Student: What surface does this antibody Fv cover on its target, a DUF5675 family protein from Cyclobacteriaceae?

Target: MKLLMKREYGTHVTRGEISLYGKLLCKTLEPSVSSESIPCPEGLYRLECEYDENSGWHLYFEADDRRIKIRYNSVSAAKDCIVPVTCFKESMPLFTRLACRKLTDRLMDCMEEGEEVWLEIYSKSKPSTQIRWKLNPQNTLQAQEG

Starting design: VH: QVQLQESGPGLVKPSETLSLTCTVSGFTFKSLAIHWVRQAPGKGLEWLGVIHSSGSTKYNTPFTSRLTISVDTSKNQFSLKLSSVTAADTAVYYCARQKFNYLLHWGQGTLVTVSS VL: EIVLTQSPDFQSVTPKEKVTITCRASQSVDDILHWYQQKPDQSPKLLIKHASTLLSGIPSRFSGSGSGTDFTLTINSLEAEDAATYYCQQGYTSSYTFGQGTKLEIK

Predicted starting complex, target first:
Amino acid sequence: MKLLMKREYGTHVTRGEISLYGKLLCKTLEPSVSSESIPCPEGLYRLECEYDENSGWHLYFEADDRRIKIRYNSVSAAKDCIVPVTCFKESMPLFTRLACRKLTDRLMDCMEEGEEVWLEIYSKSKPSTQIRWKLNPQNTLQAQEG
Amino acid sequence: QVQLQESGPGLVKPSETLSLTCTVSGFTFKSLAIHWVRQAPGKGLEWLGVIHSSGSTKYNTPFTSRLTISVDTSKNQFSLKLSSVTAADTAVYYCARQKFNYLLHWGQGTLVTVSS
Amino acid sequence: EIVLTQSPDFQSVTPKEKVTITCRASQSVDDILHWYQQKPDQSPKLLIKHASTLLSGIPSRFSGSGSGTDFTLTINSLEAEDAATYYCQQGYTSSYTFGQGTKLEIK
């Protein structure tokens, strides 16, 4: 199965929406492209699930040498993290723990049945500053103006 | 499909150590969490503890001094050792696989009787 | 430790009647409360996850509700095969707890 995550790059935060077969599953938060920890490149990623003593069960994927986690975080624009959100009220993300739990449990059900789960990250609008991901010798990604 | 199988001796003498193994097959995640739950005859379910494939453990408080749960990831085997057993430790012992925050897959259980 | 208290401990029920079992938590567990069925000489079987979500293959006569501290398992139109012991379990903390169980018998 393939999830679609549509990003919208903002000045202070990157917002997004995850959908499946045209149906919205949740909204998302990621760091801004101006932050020290930029969002991972747009593209197609294979989702996996792991356990972490602090976060419990959560989804993740590998983007070159970065592990990107899809999980609850008290910092809404956390480094190397996609934070699911149910909705926003006056720019405040609401019910993030619930959004994380619902998404993770649903996708673990699919993976348990033997289904590969993919995430395609894309955008329709480029940010005012061009993002260029480039690989260093160790496949580390960073944004640069180009 | 995930499958769990408990194994071990059915009879243990008082004051000795009860030792059980849970063999897990058919899992689809790199991480695994196995719980041990027991049930004395005619009684309810009693949670004993959990181990993650990382080796991290949590034990039910009354058992912290007697219980050891361990993992051999090369064999997909999870072990339970309960020391200094008494007749009160007579029970059916289950291993169960955690999915998110609930126990989805259970072994069929093994009866351990503590008797001289 | 989070204590789960079920009510009733035991209930004898006529077929086709509605059965309600409650589970009360000593503190909030949000909706991270699950229901299991255990028939004699069998392993427990998960029926309902996260208070109200039925697992695949579970008959629609089973339903669950609640959040926080008060939870209910309902069996609409009880069938003979539903005679079993039912347990609630919280997964809110990494140290799980079970309710003491509710045994249902058919009259």

Tutor: It covers a helical face, rich in acidic residues and methionines, and neighbouring strands that carry Tyr51 and Trp57. All structures and binding effects here are computed, not measured. H: and L: mark the antibody's heavy and light chains, target residues have no prefix, and numbering is sequential along each chain. Each candidate is compared with the parent, the best design so far.

Student: H:Ala33, in CDR-H1, only grazes the target's Trp57. What does H:Ala33Phe do?

Tutor: Predicted binding is reduced, so alanine stays. The candidate has no reliable bound arrangement, leaving no contacts to interpret. A broad, rigid ring may fit poorly here.

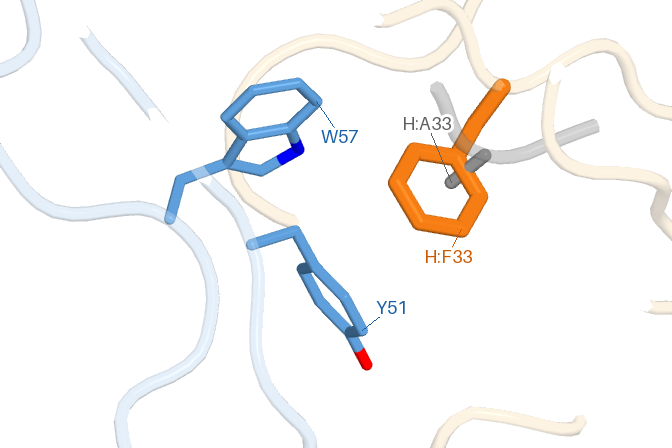
H:Ala33Phe near Tyr51 and Trp57, with the old side chain gray, the new one orange and target residues blue. Dashes in these pictures mark polar contacts in a single prediction; only those that persist from model to model count as bonds in the text.

Student: In CDR-H3, H:Lys99 rests against Met108 and Asp109, forming a salt bridge with the latter. How does H:Lys99Arg fare?

Tutor: It comes out ahead in the prediction and becomes the parent. Arginine keeps those contacts and adds a salt bridge to Glu112, probably because its broad guanidinium group can engage several acids at once. Elsewhere, H:Phe29 gains contact with Trp57, while H:Lys30 loses its salt bridge to Glu48.

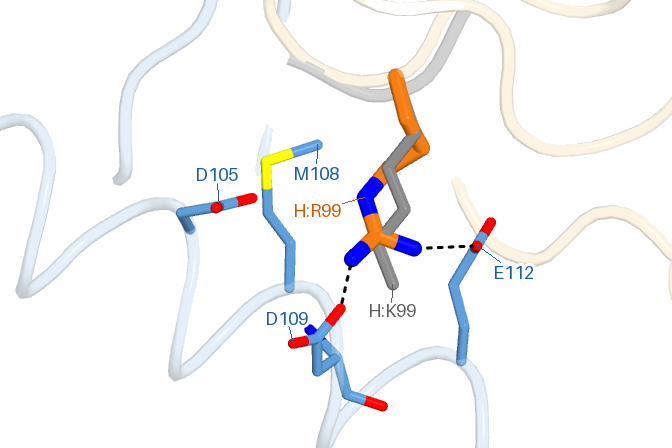
H:Lys99Arg with target residues Asp105, Met108, Asp109 and Glu112.

Student: Its neighbour H:Phe100 lies against Trp57, Arg101 and Thr104. What about H:Phe100Leu?

Tutor: Predicted binding is greatly improved, and the change is carried forward. Leucine still touches Trp57 but trades the other two contacts for Asp105 and Met108. The smaller, branched side chain seems to fit better between the tryptophan and the helix.

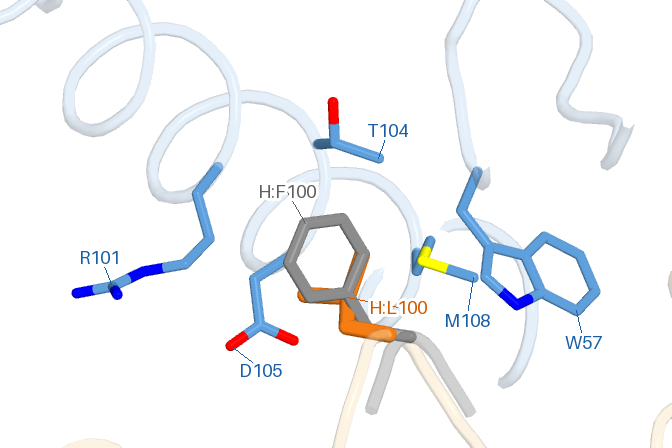
H:Phe100Leu among target residues Trp57, Arg101, Thr104, Asp105 and Met108.

Student: H:Phe29, in CDR-H1, now contacts Cys49, Trp57, Met108, Met111 and Glu112. What happens with H:Phe29Ser?

Tutor: That candidate comes out far behind in the prediction and is dropped. Serine merely brushes Cys49, and among other shifts H:Arg99 loses its bonds to Asp105. Removing the ring probably leaves a largely hydrophobic patch unfilled.

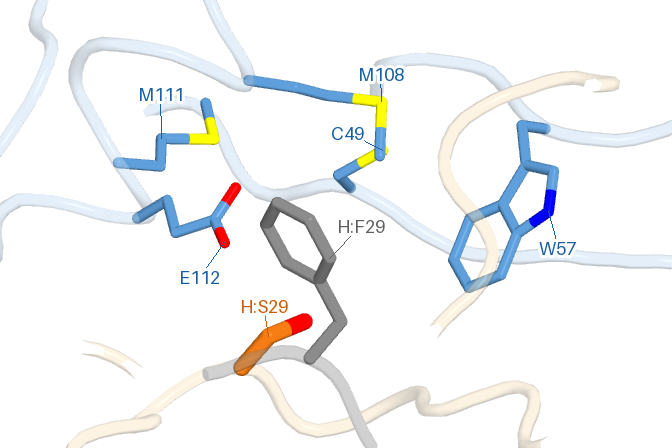
H:Phe29Ser with target residues Cys49, Trp57, Met108, Met111 and Glu112.

Student: In the same loop, H:Ser31 touches Tyr51 and Trp57 and hydrogen-bonds to the Tyr51 backbone. And H:Ser31Arg?

Tutor: Predicted binding is sharply reduced, so serine remains. Arginine touches Trp57 but loses both interactions with Tyr51, and H:Leu100 loses Trp57. The likely reason is that a short side chain can sit close to the strand and bond to it, whereas a long one disturbs the fit.

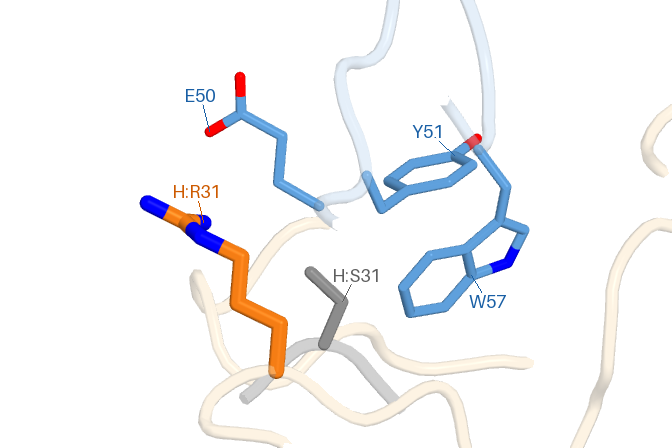
H:Ser31Arg beside target residues Glu50, Tyr51 and Trp57.

Student: H:Ala33 has no consistent target contact in this parent. How does H:Ala33Leu compare?

Tutor: Predicted binding is improved, making this the new parent. Leucine reaches Tyr51 and Trp57, and H:Leu100 picks up Thr104. It appears to fill space that alanine leaves empty, with a more adaptable shape than phenylalanine.

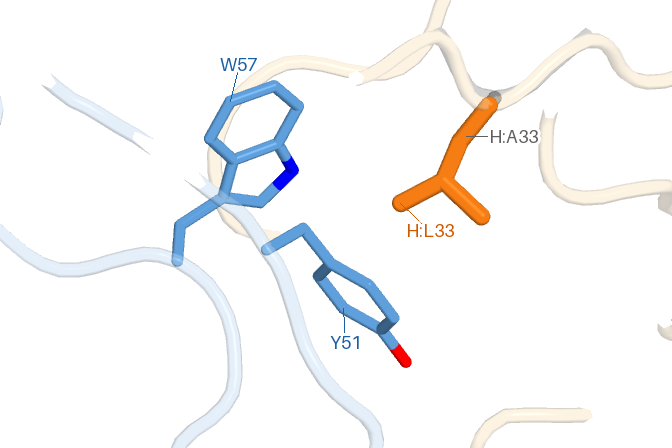
H:Ala33Leu beside target residues Tyr51 and Trp57.

Student: H:Leu100 now sits against Trp57, Thr104, Asp105 and Met108. What does H:Leu100Ile give?

Tutor: Predicted binding is essentially unchanged, and leucine is kept. Isoleucine exchanges Trp57 for Arg101 while holding the other three, and H:Thr28 loses contact with Met111. The two isomers presumably cover the helix about equally well.

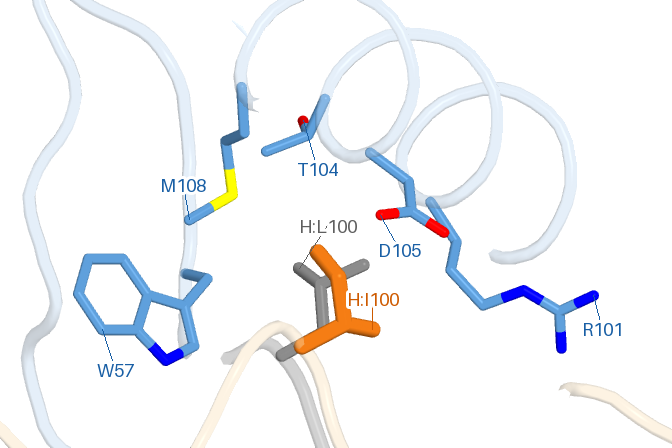
H:Leu100Ile among target residues Trp57, Arg101, Thr104, Asp105 and Met108.

Student: H:Arg99 now forms salt bridges with Asp105, Asp109 and Glu112, hydrogen-bonds to the Asp105 backbone and leans on Met108. What follows from H:Arg99Glu?

Tutor: The candidate comes out far behind in the prediction, and the parent stands. Its placement on the target is too uncertain to read contacts from. Repulsion is a plausible cause, since the change puts a negative charge among three acids.

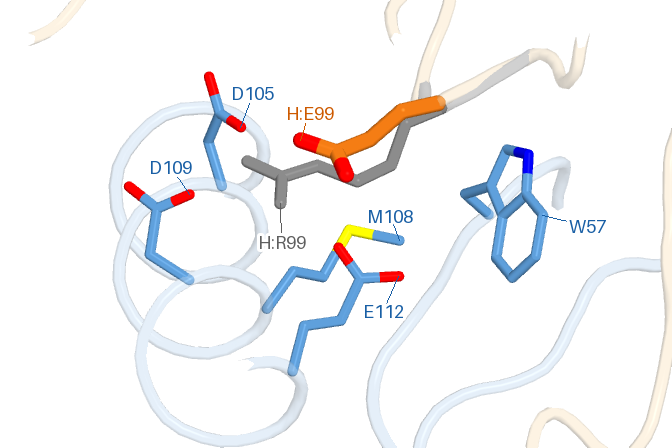
H:Arg99Glu, laid onto the parent's pose, with target residues Trp57, Asp105, Met108, Asp109 and Glu112.

Student: Also in CDR-H3, H:Arg97 makes a salt bridge with Glu112. How about H:Arg97Phe?

Tutor: This leaves predicted binding about unchanged, so arginine stays. Phenylalanine contacts Trp57 instead. H:Lys30 regains its bridge to Glu48 and H:His105 hydrogen-bonds to Glu112, while H:Leu100 loses Met108. The gains and losses may simply cancel.

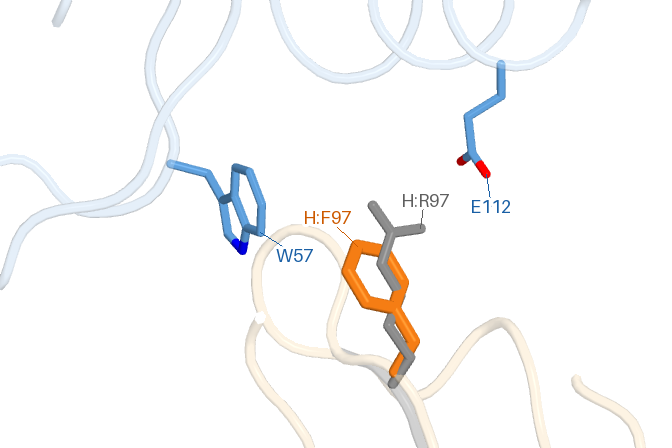
H:Arg97Phe with target residues Trp57 and Glu112.

Student: Back at H:Arg99, with its three salt bridges and its Met108 contact, what does H:Arg99His do?

Tutor: Predicted binding is greatly reduced, and the change is discarded. Histidine touches Met108 and Glu112 and hydrogen-bonds to Asp109, but makes no salt bridge. The framework residue L:Lys49 gains one with Asp109, while H:Thr28, H:Ser31 and H:Leu100 each lose some packing. Shorter and mostly neutral, histidine probably cannot satisfy the acidic cluster.

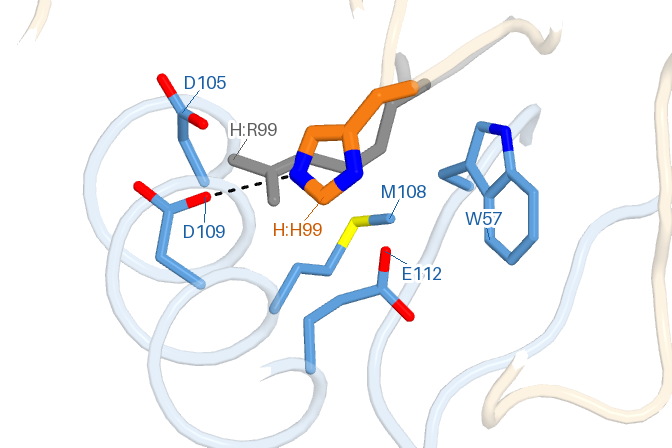
H:Arg99His with target residues Trp57, Asp105, Met108, Asp109 and Glu112.

Student: H:Phe29 still nestles among Cys49, Trp57, both methionines and Glu112. What is the result of H:Phe29Arg?

Tutor: It comes out behind in the prediction, so phenylalanine is retained. Arginine only skims Cys49, Met111 and Glu112. H:Thr28 loses Met111, though H:Arg99 adds packing against Asp109. A flexible, charged chain seems a poor substitute for a ring on this patch, even with an acid nearby.

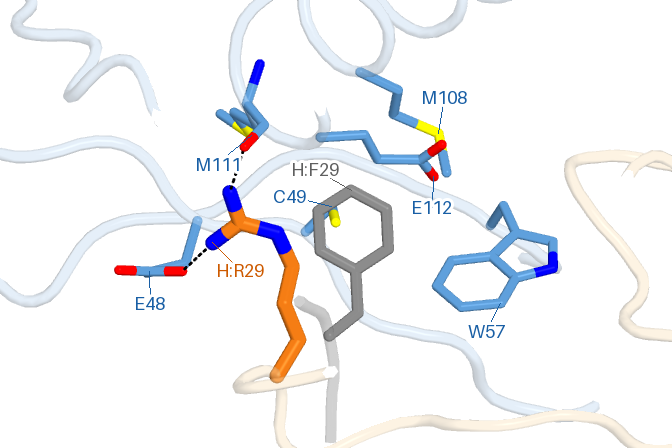
H:Phe29Arg with target residues Glu48, Cys49, Trp57, Met108, Met111 and Glu112.

Student: H:Leu33 rests on Tyr51 and Trp57. Where does H:Leu33Lys land?

Tutor: Predicted binding is roughly unchanged, and the parent keeps leucine. Lysine touches both rings and adds a hydrogen bond to Tyr51, while H:Leu100 loses Thr104. Its hydrocarbon stem probably does leucine's job, and the extra bond brings no evident net gain.

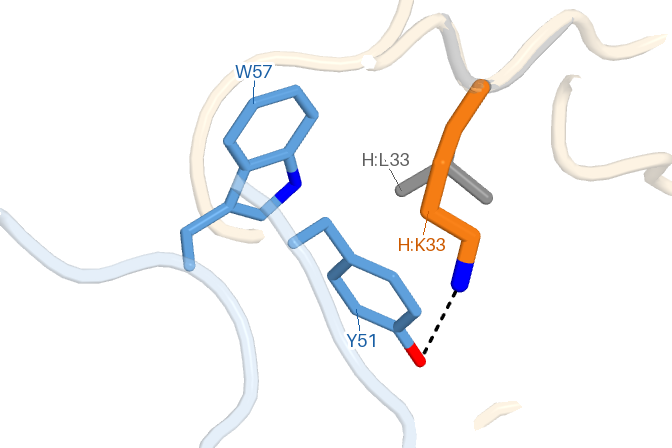
H:Leu33Lys beside target residues Tyr51 and Trp57.

Student: What about H:Phe29Tyr, where the parent's ring meets Cys49, Trp57, Met108, Met111 and Glu112?

Tutor: With tyrosine, predicted binding is practically unchanged, so phenylalanine stays. All those contacts survive, the tyrosine hydrogen-bonds to Glu112, and H:Arg99 adds packing against Asp109. Taken with serine and arginine at this position, that suggests the aromatic ring is what counts.

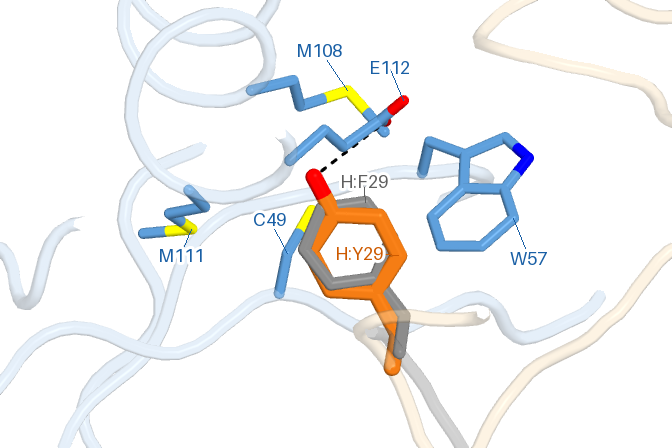
H:Phe29Tyr with target residues Cys49, Trp57, Met108, Met111 and Glu112.

Student: And H:Arg99Tyr, replacing the arginine that lies on Met108 and pairs with Asp105, Asp109 and Glu112?

Tutor: Predicted binding is reduced, and arginine is kept. Tyrosine lies against Met108 and Glu112, with hydrogen bonds to the Asp109 side chain and the backbone of Met108 and Asp109. The salt bridges disappear, however, and H:Thr28 loses Met111. Neutral hydrogen bonds apparently replace only part of what the positive charge provides.

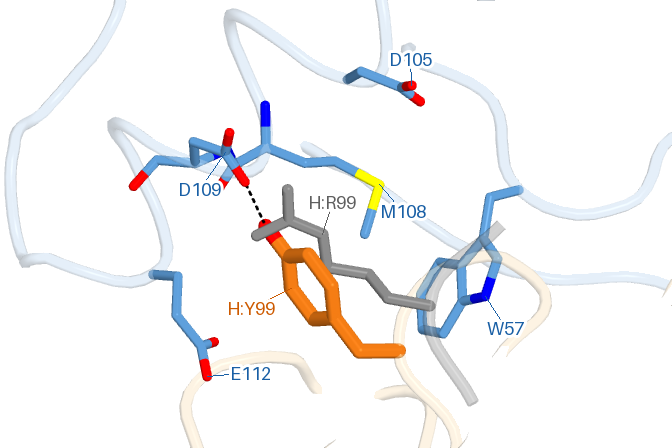
H:Arg99Tyr with target residues Trp57, Asp105, Met108, Asp109 and Glu112.

Student: Which design is best overall?

Tutor: The one carrying H:Ala33Leu/H:Lys99Arg/H:Phe100Leu. It comes out far ahead of the start in the prediction, and its interface is modelled with confidence.

Final design: VH: QVQLQESGPGLVKPSETLSLTCTVSGFTFKSLLIHWVRQAPGKGLEWLGVIHSSGSTKYNTPFTSRLTISVDTSKNQFSLKLSSVTAADTAVYYCARQRLNYLLHWGQGTLVTVSS VL: EIVLTQSPDFQSVTPKEKVTITCRASQSVDDILHWYQQKPDQSPKLLIKHASTLLSGIPSRFSGSGSGTDFTLTINSLEAEDAATYYCQQGYTSSYTFGQGTKLEIK

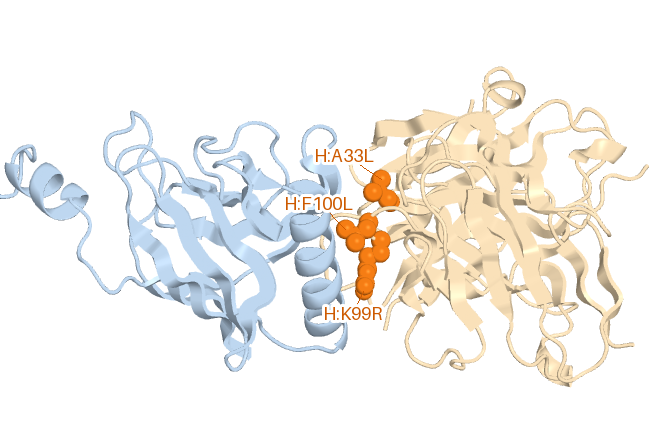
The whole final complex, with the target pale blue, the binder pale orange and the side chains that differ from the start as orange spheres.

Student: So what does this target want from a binder?

Tutor: The predictions favor an interface carried by CDR-H1 and CDR-H3. That means arginine at H:99 facing Asp105, Asp109 and Glu112, and leucine or isoleucine at H:100 against the helix. It also means phenylalanine or tyrosine at H:29 over the methionine patch, a small serine at H:31 beside the Tyr51 backbone, and leucine or lysine at H:33 reaching Tyr51 and Trp57. H:97 accepts either arginine or phenylalanine. Around this core, H:Tyr102 and L:Lys49 engage Asp105 and L:Asp31 pairs with Arg101, though no candidate tests their importance.

The predictions disfavor acidic or neutral aromatic replacements at H:99, losing the ring at H:29, a long charged side chain at H:31, and phenylalanine at H:33 or H:100.